Mutating a nanobody against a carboxymuconolactone decarboxylase family protein

Target, from Rhodospirillales: MHGKLPETPELAAIRARETTIGVPLDYQRDMAEASPGSALRLQEIGRLVRENQSVPEPVAMMAALGATTAEDCGDCVQIYVNLALKAGVDKAMVKAALEHRYSDLPTDLKLGFCFGRTVSENDPMLLEKGQALEARFGRKALVDLALVVALARFYPTVKRALGHSRTCAEAKVKI

Starting nanobody: EVQLVESGGGLVQAGGSLRLSCVASGIIPSDDNMAWYRQPPGNERDWVATIFDDSIYYADSVKGRFTVSRDNAKNTLYLQMNSLEPEDTATYYCWDGDPTIWGQGTLVTVSS

The two are predicted to dock like this:
């Protein structure tokens, strides 16, 4: 947002989200310019999913990170790296997850990450990973986390549809 | 279903300490998942800490300064806050797994 005009609700929400995630949301600013109502709906969907969580925050962020690694969207992966770190996940654990060194992860974080990855990849092991997560955190947590996984993939899909994703590259881990 | 009452907030100088309490009345869900959140003025509600069974998780910004504990016999969740900074100024909420039931919260103001 620039100039003398008051900040609109959708732009204010984008700014607050950028502060939290540490990554610019240029595609959402383009959405707000062309269709402010759609930008608000996208933001509201994200808020509703985030405010309906019954797993520990670091577990949810690791599930989102796992889900995002199946997407060719470096900025999307960086967002969940930043959020996992903000949720107190050690840098070494984030790196281990991205390098597929799952034995280096504490059990709860591994459950989250592997659930997100296997669901996003439609991996044959997804039922087993879901059952393990449910045994640890309960059925409500499994349901809530399914929405977190879906949300993590929702943004890359919107970005691609709007021409904001040009290349397929793994994000470099910035710790 | 469950009523959550936060208390213990107030005005404190930077470097000071406060202990927040959250007393739950009614039936607490059996999965033993309770958490602290905070909402700084004009910002999004942020996760602070969660206790789930014997596991305790902290946001990076509060690790080493805040300690969560609970007394299941009293249905009480505690947040001990040490080395407070102005950035800790927020309304603090406890949460019991139901996002539609937030209490009034307790205001913590940390002055420099």
């Amino acid at each position: 947002m620039h100039g003398k005009l008051p900040e609109t609700p959708e732009l204010a929400a984008i700014r607050a989200r950028e502060t939290t995630i540490g990554v610019p949301l240029d595609y959402q600013r383009d959405m707000a310019e062309a269709s402010p109502g759609s930008a608000l709906r996208l933001q509201e969907i994200g808020r509703l999913v985030r405010e309906n969580q019954s797993v520990p925050e670091p577990v949810a962020m690791m599930a989102a990170l796992g889900a995002t690694t199946a997407e060719d969207c470096g900025d999307c992966v960086q967002i969940y790296v930043n959020l996992a770190l903000k949720a107190g996940v050690d840098k070494a654990m984030v790196k281990a997850a991205l390098e597929h060194r799952y034995s280096d992860l504490p059990t709860d974080l591994k459950l989250g990450f592997c659930f997100g990855r296997t669901v996003s990849e439609n991996d044959p092991m997804l039922l087993e990973k879901g059952q393990a997560l449910e045994a640890r955190f309960g059925r409500k947590a499994l349901v809530d986390l399914a929405l977190v996984v879906a949300l993590a993939r929702f943004y890359p899909t919107v970005k691609r549809a709007l021409g904001h994703s040009r290349t397929c590259a793994e994000a470099k881990v910035k710790i | 279903e469950v009523q959550l009452v936060e208390s213990g907030g107030g005005l404190v100088q930077a470097g000071g300490s406060l202990r927040l309490s959250c007393v739950a009345s009614g039936i607490i869900p059996s999965d033993d998942n309770m958490a602290w959140y905070r909402q700084p003025p004009g910002n999004e509600r942020d996760w602070v800490a969660t206790i789930f069974d014997d596991s305790i998780y902290y946001a990076d910004s509060v690790k080493g300064r805040f300690t969560v504990s609970r007394d299941n016999a009293k249905n009480t969740l505690y947040l001990q806050m040490n080395s407070l900074e102005p950035e800790d100024t927020a309304t603090y909420y406890c949460w019991d797994g139901d996002p539609t039931i937030w209490g009034q919260g307790t205001l913590v103001t940390v002055s420099s």

Residues are numbered sequentially along each chain, not by an antibody scheme. All structures and binding effects here are inferred by computation, not observed.

The site includes a target loop running from Glu51 to Pro56 and the helices around it. The binder's CDR2 covers target Pro56 and reaches Asp108 and Arg136, while its CDR3 lies by target Gln53 and Lys140. Its framework meets the target near Arg17 and Lys86. Each round mutates the template, meaning the best design so far.

1. Q: Do S55D and A59S weaken or strengthen the binder's grip on the target?

A: They are predicted to weaken it greatly, so the starting design remains the template. Binder Ser55, in CDR2, only grazes target Arg136, and binder Ala59 brushes target Lys86, Ala87 and Gly88. The variant cannot be placed reliably. Its new carboxylate might be repelled by target Asp108, but such faint original contacts do not explain the loss.

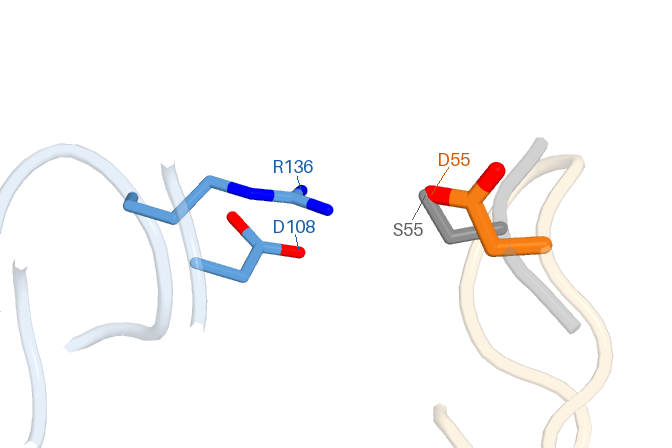
S55D with target Asp108 and Arg136, showing the old side chain in gray, the new one in orange and target residues in blue. Each close-up shows one of several predicted models, with close polar atoms joined by dashes; some don't hold up in repeat predictions, and the text doesn't count them.

2. Q: Is binding lost with D53P and Y57F?

A: Yes, predicted binding declines steeply, and the template stays. Binder Asp53 forms a salt bridge with target Arg136, while binder Tyr57 rests on target Pro56 and Pro58 and hydrogen-bonds to Asp108. Phenylalanine keeps the ring but lacks the hydroxyl, and proline removes the charge and constrains the backbone. Either could explain why no dependable pose emerges.

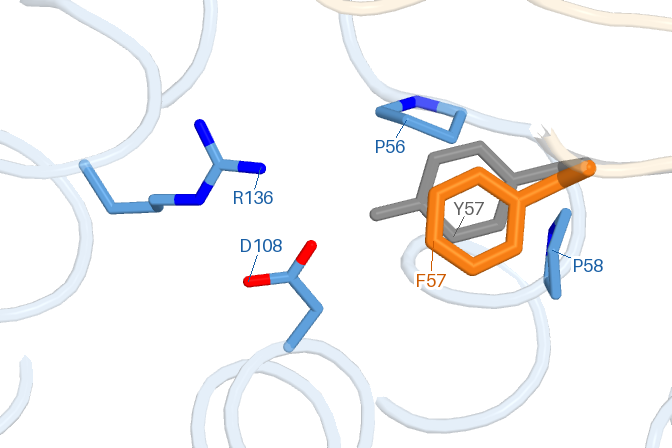
Y57F overlaid on the template's pose, with target Pro56, Pro58, Asp108 and Arg136.

3. Q: After D53L and S55R, does the nanobody bind more or less avidly?

A: Far less avidly, by prediction, and both mutations are dropped. Leucine cannot keep binder Asp53's salt bridge to target Arg136, and binder Arg55 brings a positive charge near that same residue. Poorer charge matching is plausible, though the variant's placement is too uncertain to tell.

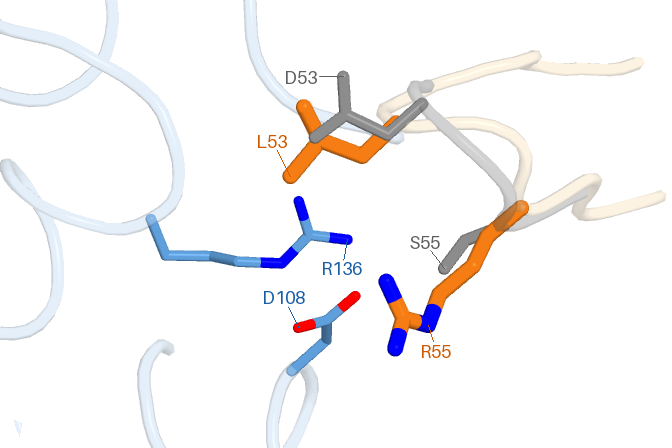
D53L and S55R on the template's pose, beside target Asp108 and Arg136.

4. Q: Do F52G and Y57S loosen or tighten the grip?

A: They loosen the modelled grip severely, leaving the template unchanged. Binder Phe52 lies against target Pro56, Arg136 and Phe137, sharing the proline with binder Tyr57. Aromatic faces suit proline's nonpolar ring, so removing both probably leaves this patch poorly covered. No convincing complex is found.

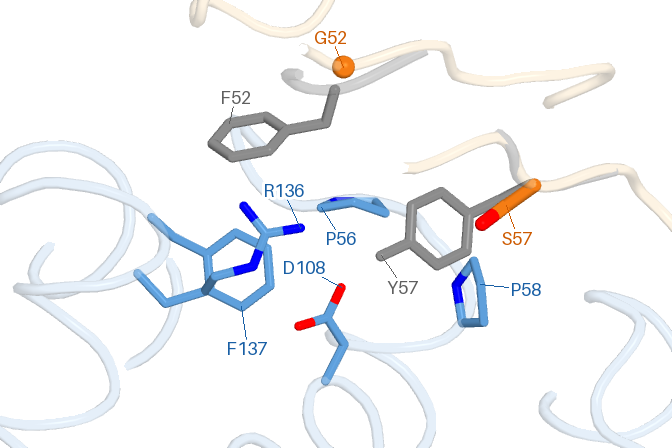
F52G and Y57S on the template's pose, with target Pro56, Pro58, Asp108, Arg136 and Phe137.

5. Q: Is binding lost with Y57S and P99K?

A: Yes, computed binding falls sharply, with no settled pose, and the pair is discarded. Binder Pro99 only skims target Asn52, whereas binder Tyr57 spans two target prolines and reaches Asp108. Serine is probably too short for that job despite its hydroxyl, although replacing the proline could also unsettle CDR3.

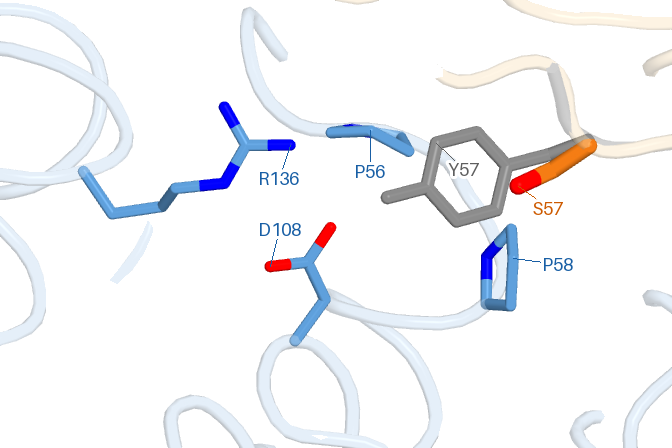
Y57S superimposed on the template's pose, near target Pro56, Pro58, Asp108 and Arg136.

6. Q: With F52I and Y58L, is the target bound more or less avidly?

A: Much less avidly, the prediction suggests, so the template stands. Isoleucine at binder position 52 is still hydrophobic, but its branched shape may fit target Pro56 and Phe137 worse than a flat ring. Binder Tyr58 hardly meets target Ala87 and Gly88, yet might support CDR2. No reliable pose is available to check either idea.

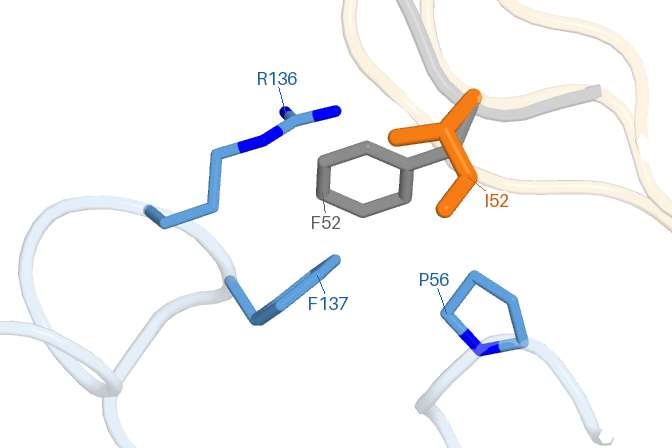
F52I on the template's pose, with target Pro56, Arg136 and Phe137.

7. Q: Do W95S and D98T weaken or strengthen the grip?

A: They strengthen the predicted grip, and this variant becomes the template. In CDR3, Trp95 leans on target Gln53, while its replacement, Ser95, makes no lasting contact. Binder position 98 has none before or after. The contacts do not explain the gain; shedding bulk or negative charge may help the loop settle.

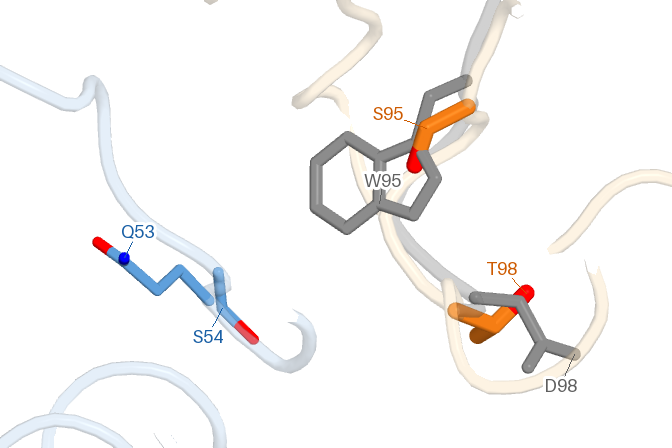
W95S and D98T with target Gln53 and Ser54.

8. Q: Is binding lost with Y57G and G97T?

A: Yes, it is expected to decline heavily, and the round 7 template is kept. Glycine removes both the ring and the hydroxyl of binder Tyr57. Binder Gly97 hydrogen-bonds through its backbone to target Lys140, a geometry that branched threonine might disturb. The variant has no trustworthy pose.

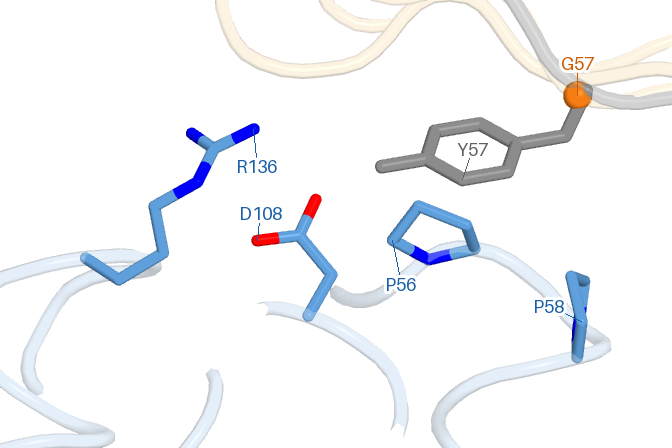
Y57G overlaid on the template's pose, with target Pro56, Pro58, Asp108 and Arg136.

9. Q: After D32N and T100H, does the nanobody bind more or less avidly?

A: More avidly, by prediction, and both mutations join the template. Binder position 32, in CDR1, has no persistent contact in either form. Binder Thr100 brushes target Asn52, whereas His100 brushes target Leu48, and binder Ser95 now nestles against target Gln53. A small CDR3 adjustment or the lost negative charge may help, but neither mutation can be credited alone.

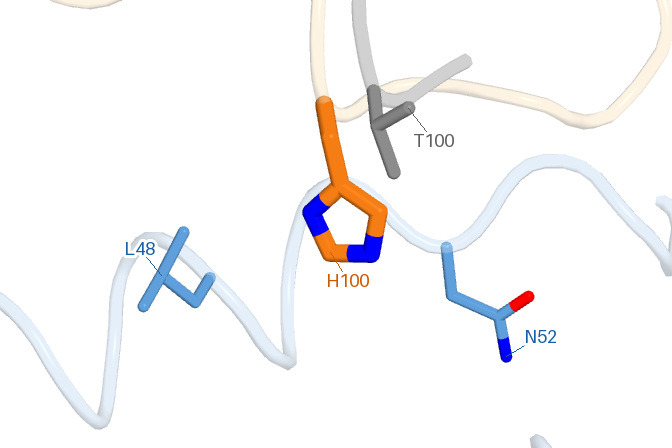
T100H with target Leu48 and Asn52.

10. Q: Is the grip weaker or stronger with S55D and G97H?

A: Far weaker, as modelled, so the round 9 template stays. In it, binder Ser55 hydrogen-bonds to target Arg136, and binder Gly97's backbone to target Lys140. Aspartate might seem a good partner for arginine, yet both variants carrying S55D lack a credible pose. Repulsion from target Asp108 is possible, as is crowding by the histidine.

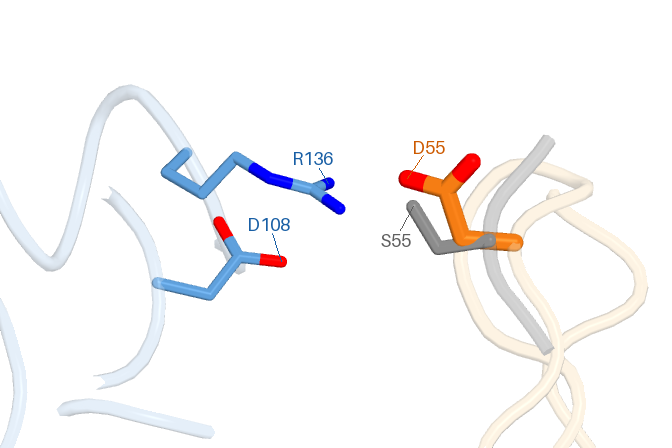
S55D on the template's pose, beside target Asp108 and Arg136.

11. Q: Is binding lost with F52M and D96R?

A: Yes, predicted binding drops a long way, and neither is retained. Binder Phe52 sits against target Pro56 and Phe137, and flexible methionine may be a poor substitute for its ring. Binder Asp96 scarcely reaches target Gln53, but reversing its charge could disturb CDR3. The variant's position is unresolved.

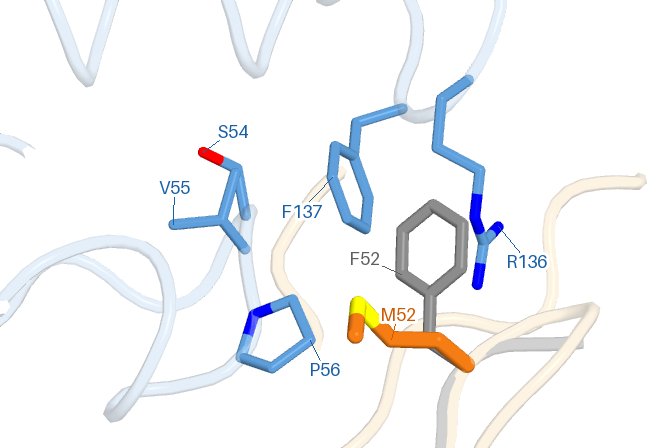
F52M on the template's pose, with target Ser54, Val55, Pro56, Arg136 and Phe137.

12. Q: After F52W and Y57K, is the target held more or less avidly?

A: Far less avidly, in the computation, with no clear pose, so the template holds. Tryptophan keeps binder position 52 aromatic but may be too large. Lysine at binder position 57 could in principle pair with target Asp108, yet offers no ring to target Pro56 and Pro58.

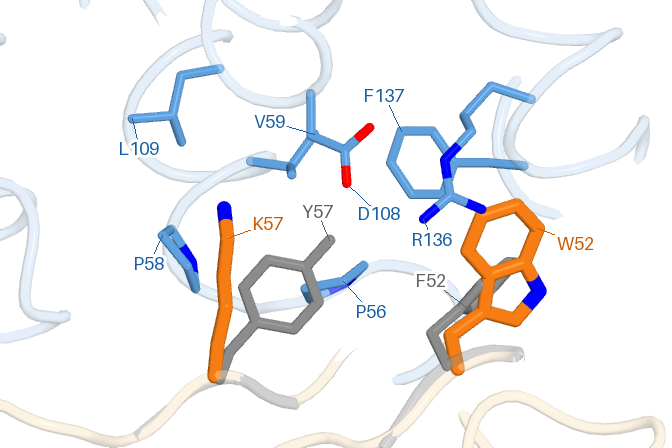
F52W and Y57K on the template's pose, with target Pro56, Pro58, Val59, Asp108, Leu109, Arg136 and Phe137.

13. Q: Do D53R and P99R weaken or strengthen the grip?

A: They are predicted to strengthen it, and both enter the template. Binder position 53 trades its salt bridge with target Arg136 for a hydrogen bond to that residue's backbone, despite bringing two positive charges close. Binder position 99 goes from grazing target Glu51 and Gln53 to grazing Lys140. Elsewhere, binder Asn33 gains a hydrogen bond to target Val55's backbone and presses against Val55 and Pro56. Binder Tyr37 and Ser95 leave target Gln53, and binder Gly97 loses its bond to target Lys140. The benefit may come from this wider rearrangement.

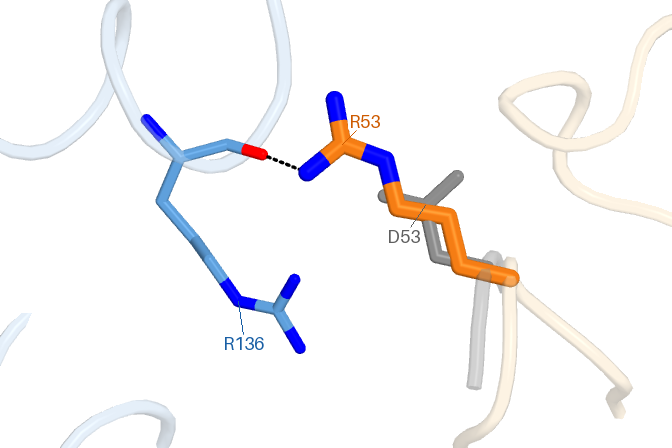
D53R with target Arg136.

14. Q: Is binding lost with T50D and G97N?

A: Yes, modelled binding declines drastically, and the round 13 template remains. Binder Thr50 touches target Pro56, a nonpolar neighbor against which a carboxylate would probably be costly to bury. Binder Gly97's backbone now hydrogen-bonds to target Asn52. Like the earlier variants replacing this glycine, this one cannot be placed securely, which may mean there is little room for a side chain.

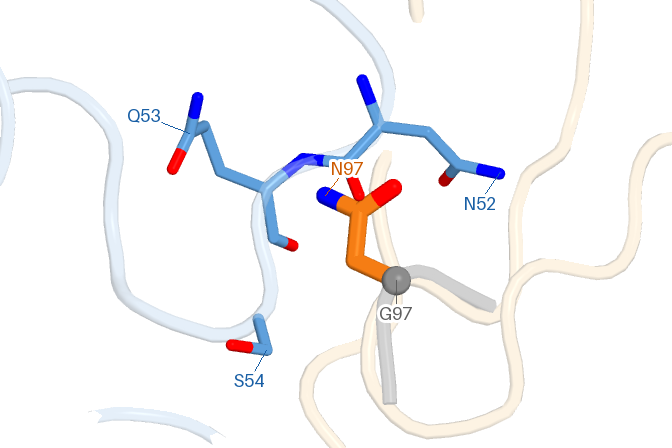
G97N on the template's pose, with target Asn52, Gln53 and Ser54.

15. Q: After R53D and H100T, does the nanobody bind more or less avidly?

A: Much less avidly, by prediction, so both reversions are rejected. Binder His100 by now lies against target Lys140 and hydrogen-bonds to it and to Asp144, which threonine is probably too short to match. Aspartate's side chain cannot donate binder Arg53's hydrogen bond to target Arg136's backbone. The lack of a firm pose suggests that the original residues no longer suit the altered design.

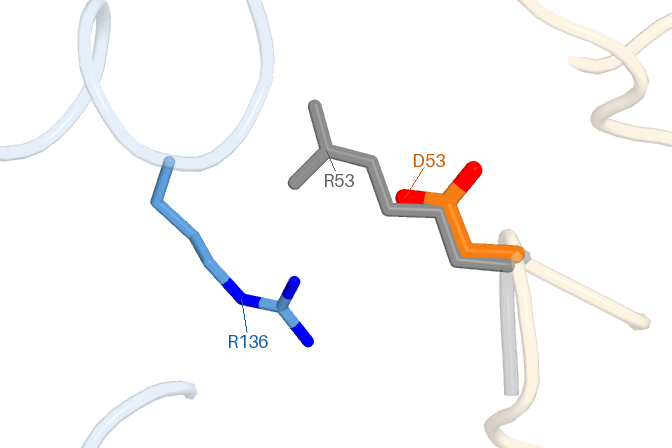
R53D overlaid on the template's pose, beside target Arg136.

16. Q: Do Y57L and H100T loosen or tighten the grip?

A: They greatly loosen the computed grip, and the template is unchanged. Leucine might cover part of target Pro56 and Pro58, but cannot reproduce binder Tyr57's hydrogen bond to target Asp108. Binder His100's links to target Lys140 and Asp144 are presumably lost too, so either mutation could account for the uncertain placement.

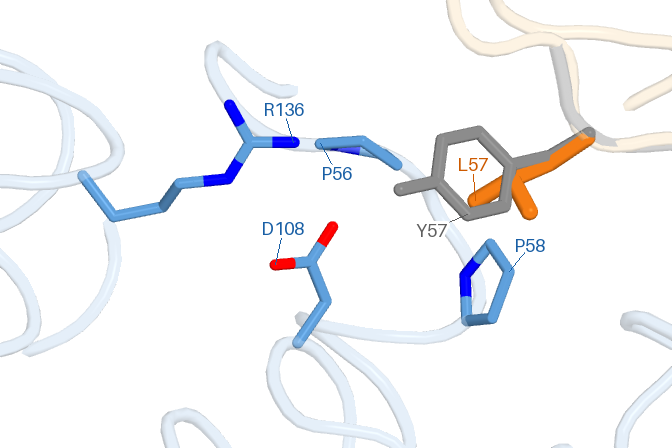
Y57L on the template's pose, with target Pro56, Pro58, Asp108 and Arg136.

The best design is that of round 13, which carries D32N, D53R, W95S, D98T, P99R and T100H. Its interface is modelled with confidence, and it is predicted to bind far better than the start.

Final nanobody: EVQLVESGGGLVQAGGSLRLSCVASGIIPSDNNMAWYRQPPGNERDWVATIFRDSIYYADSVKGRFTVSRDNAKNTLYLQMNSLEPEDTATYYCSDGTRHIWGQGTLVTVSS

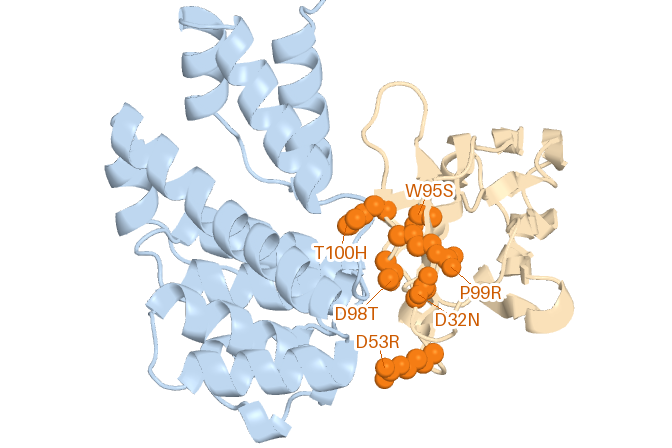
The whole final complex, with the target pale blue, the binder pale orange and side chains that differ from the start as orange spheres.

What does this target want from a binder? Every round pairs two mutations, so single-position preferences are inferences. The predictions favor keeping binder Thr50 against target Pro56, Phe52's ring against target Arg136 and Phe137, and Tyr57's ring and hydroxyl on the target's prolines and Asp108. The binder's unmutated framework also contributes, with aromatic Trp47 on target Glu57, Pro58 and Ala87, acidic Glu44 pairing with target Arg17 and Arg50, and basic Arg45 with target Glu51.

Around these, the predictions favor hydrogen-bonding partners: binder Asn33 for the target loop's backbone, small Ser95 and Gly97 for target Asn52, long Arg53 for target Arg136's backbone, and His100 for target Lys140 and Asp144. They disfavor variants that replace binder Phe52, Tyr57 or Gly97, or that put charge at binder positions 50 or 55. Each retained pair also removes an aspartate, hinting that a less acidic binder is favored, although added positive charge is no guarantee.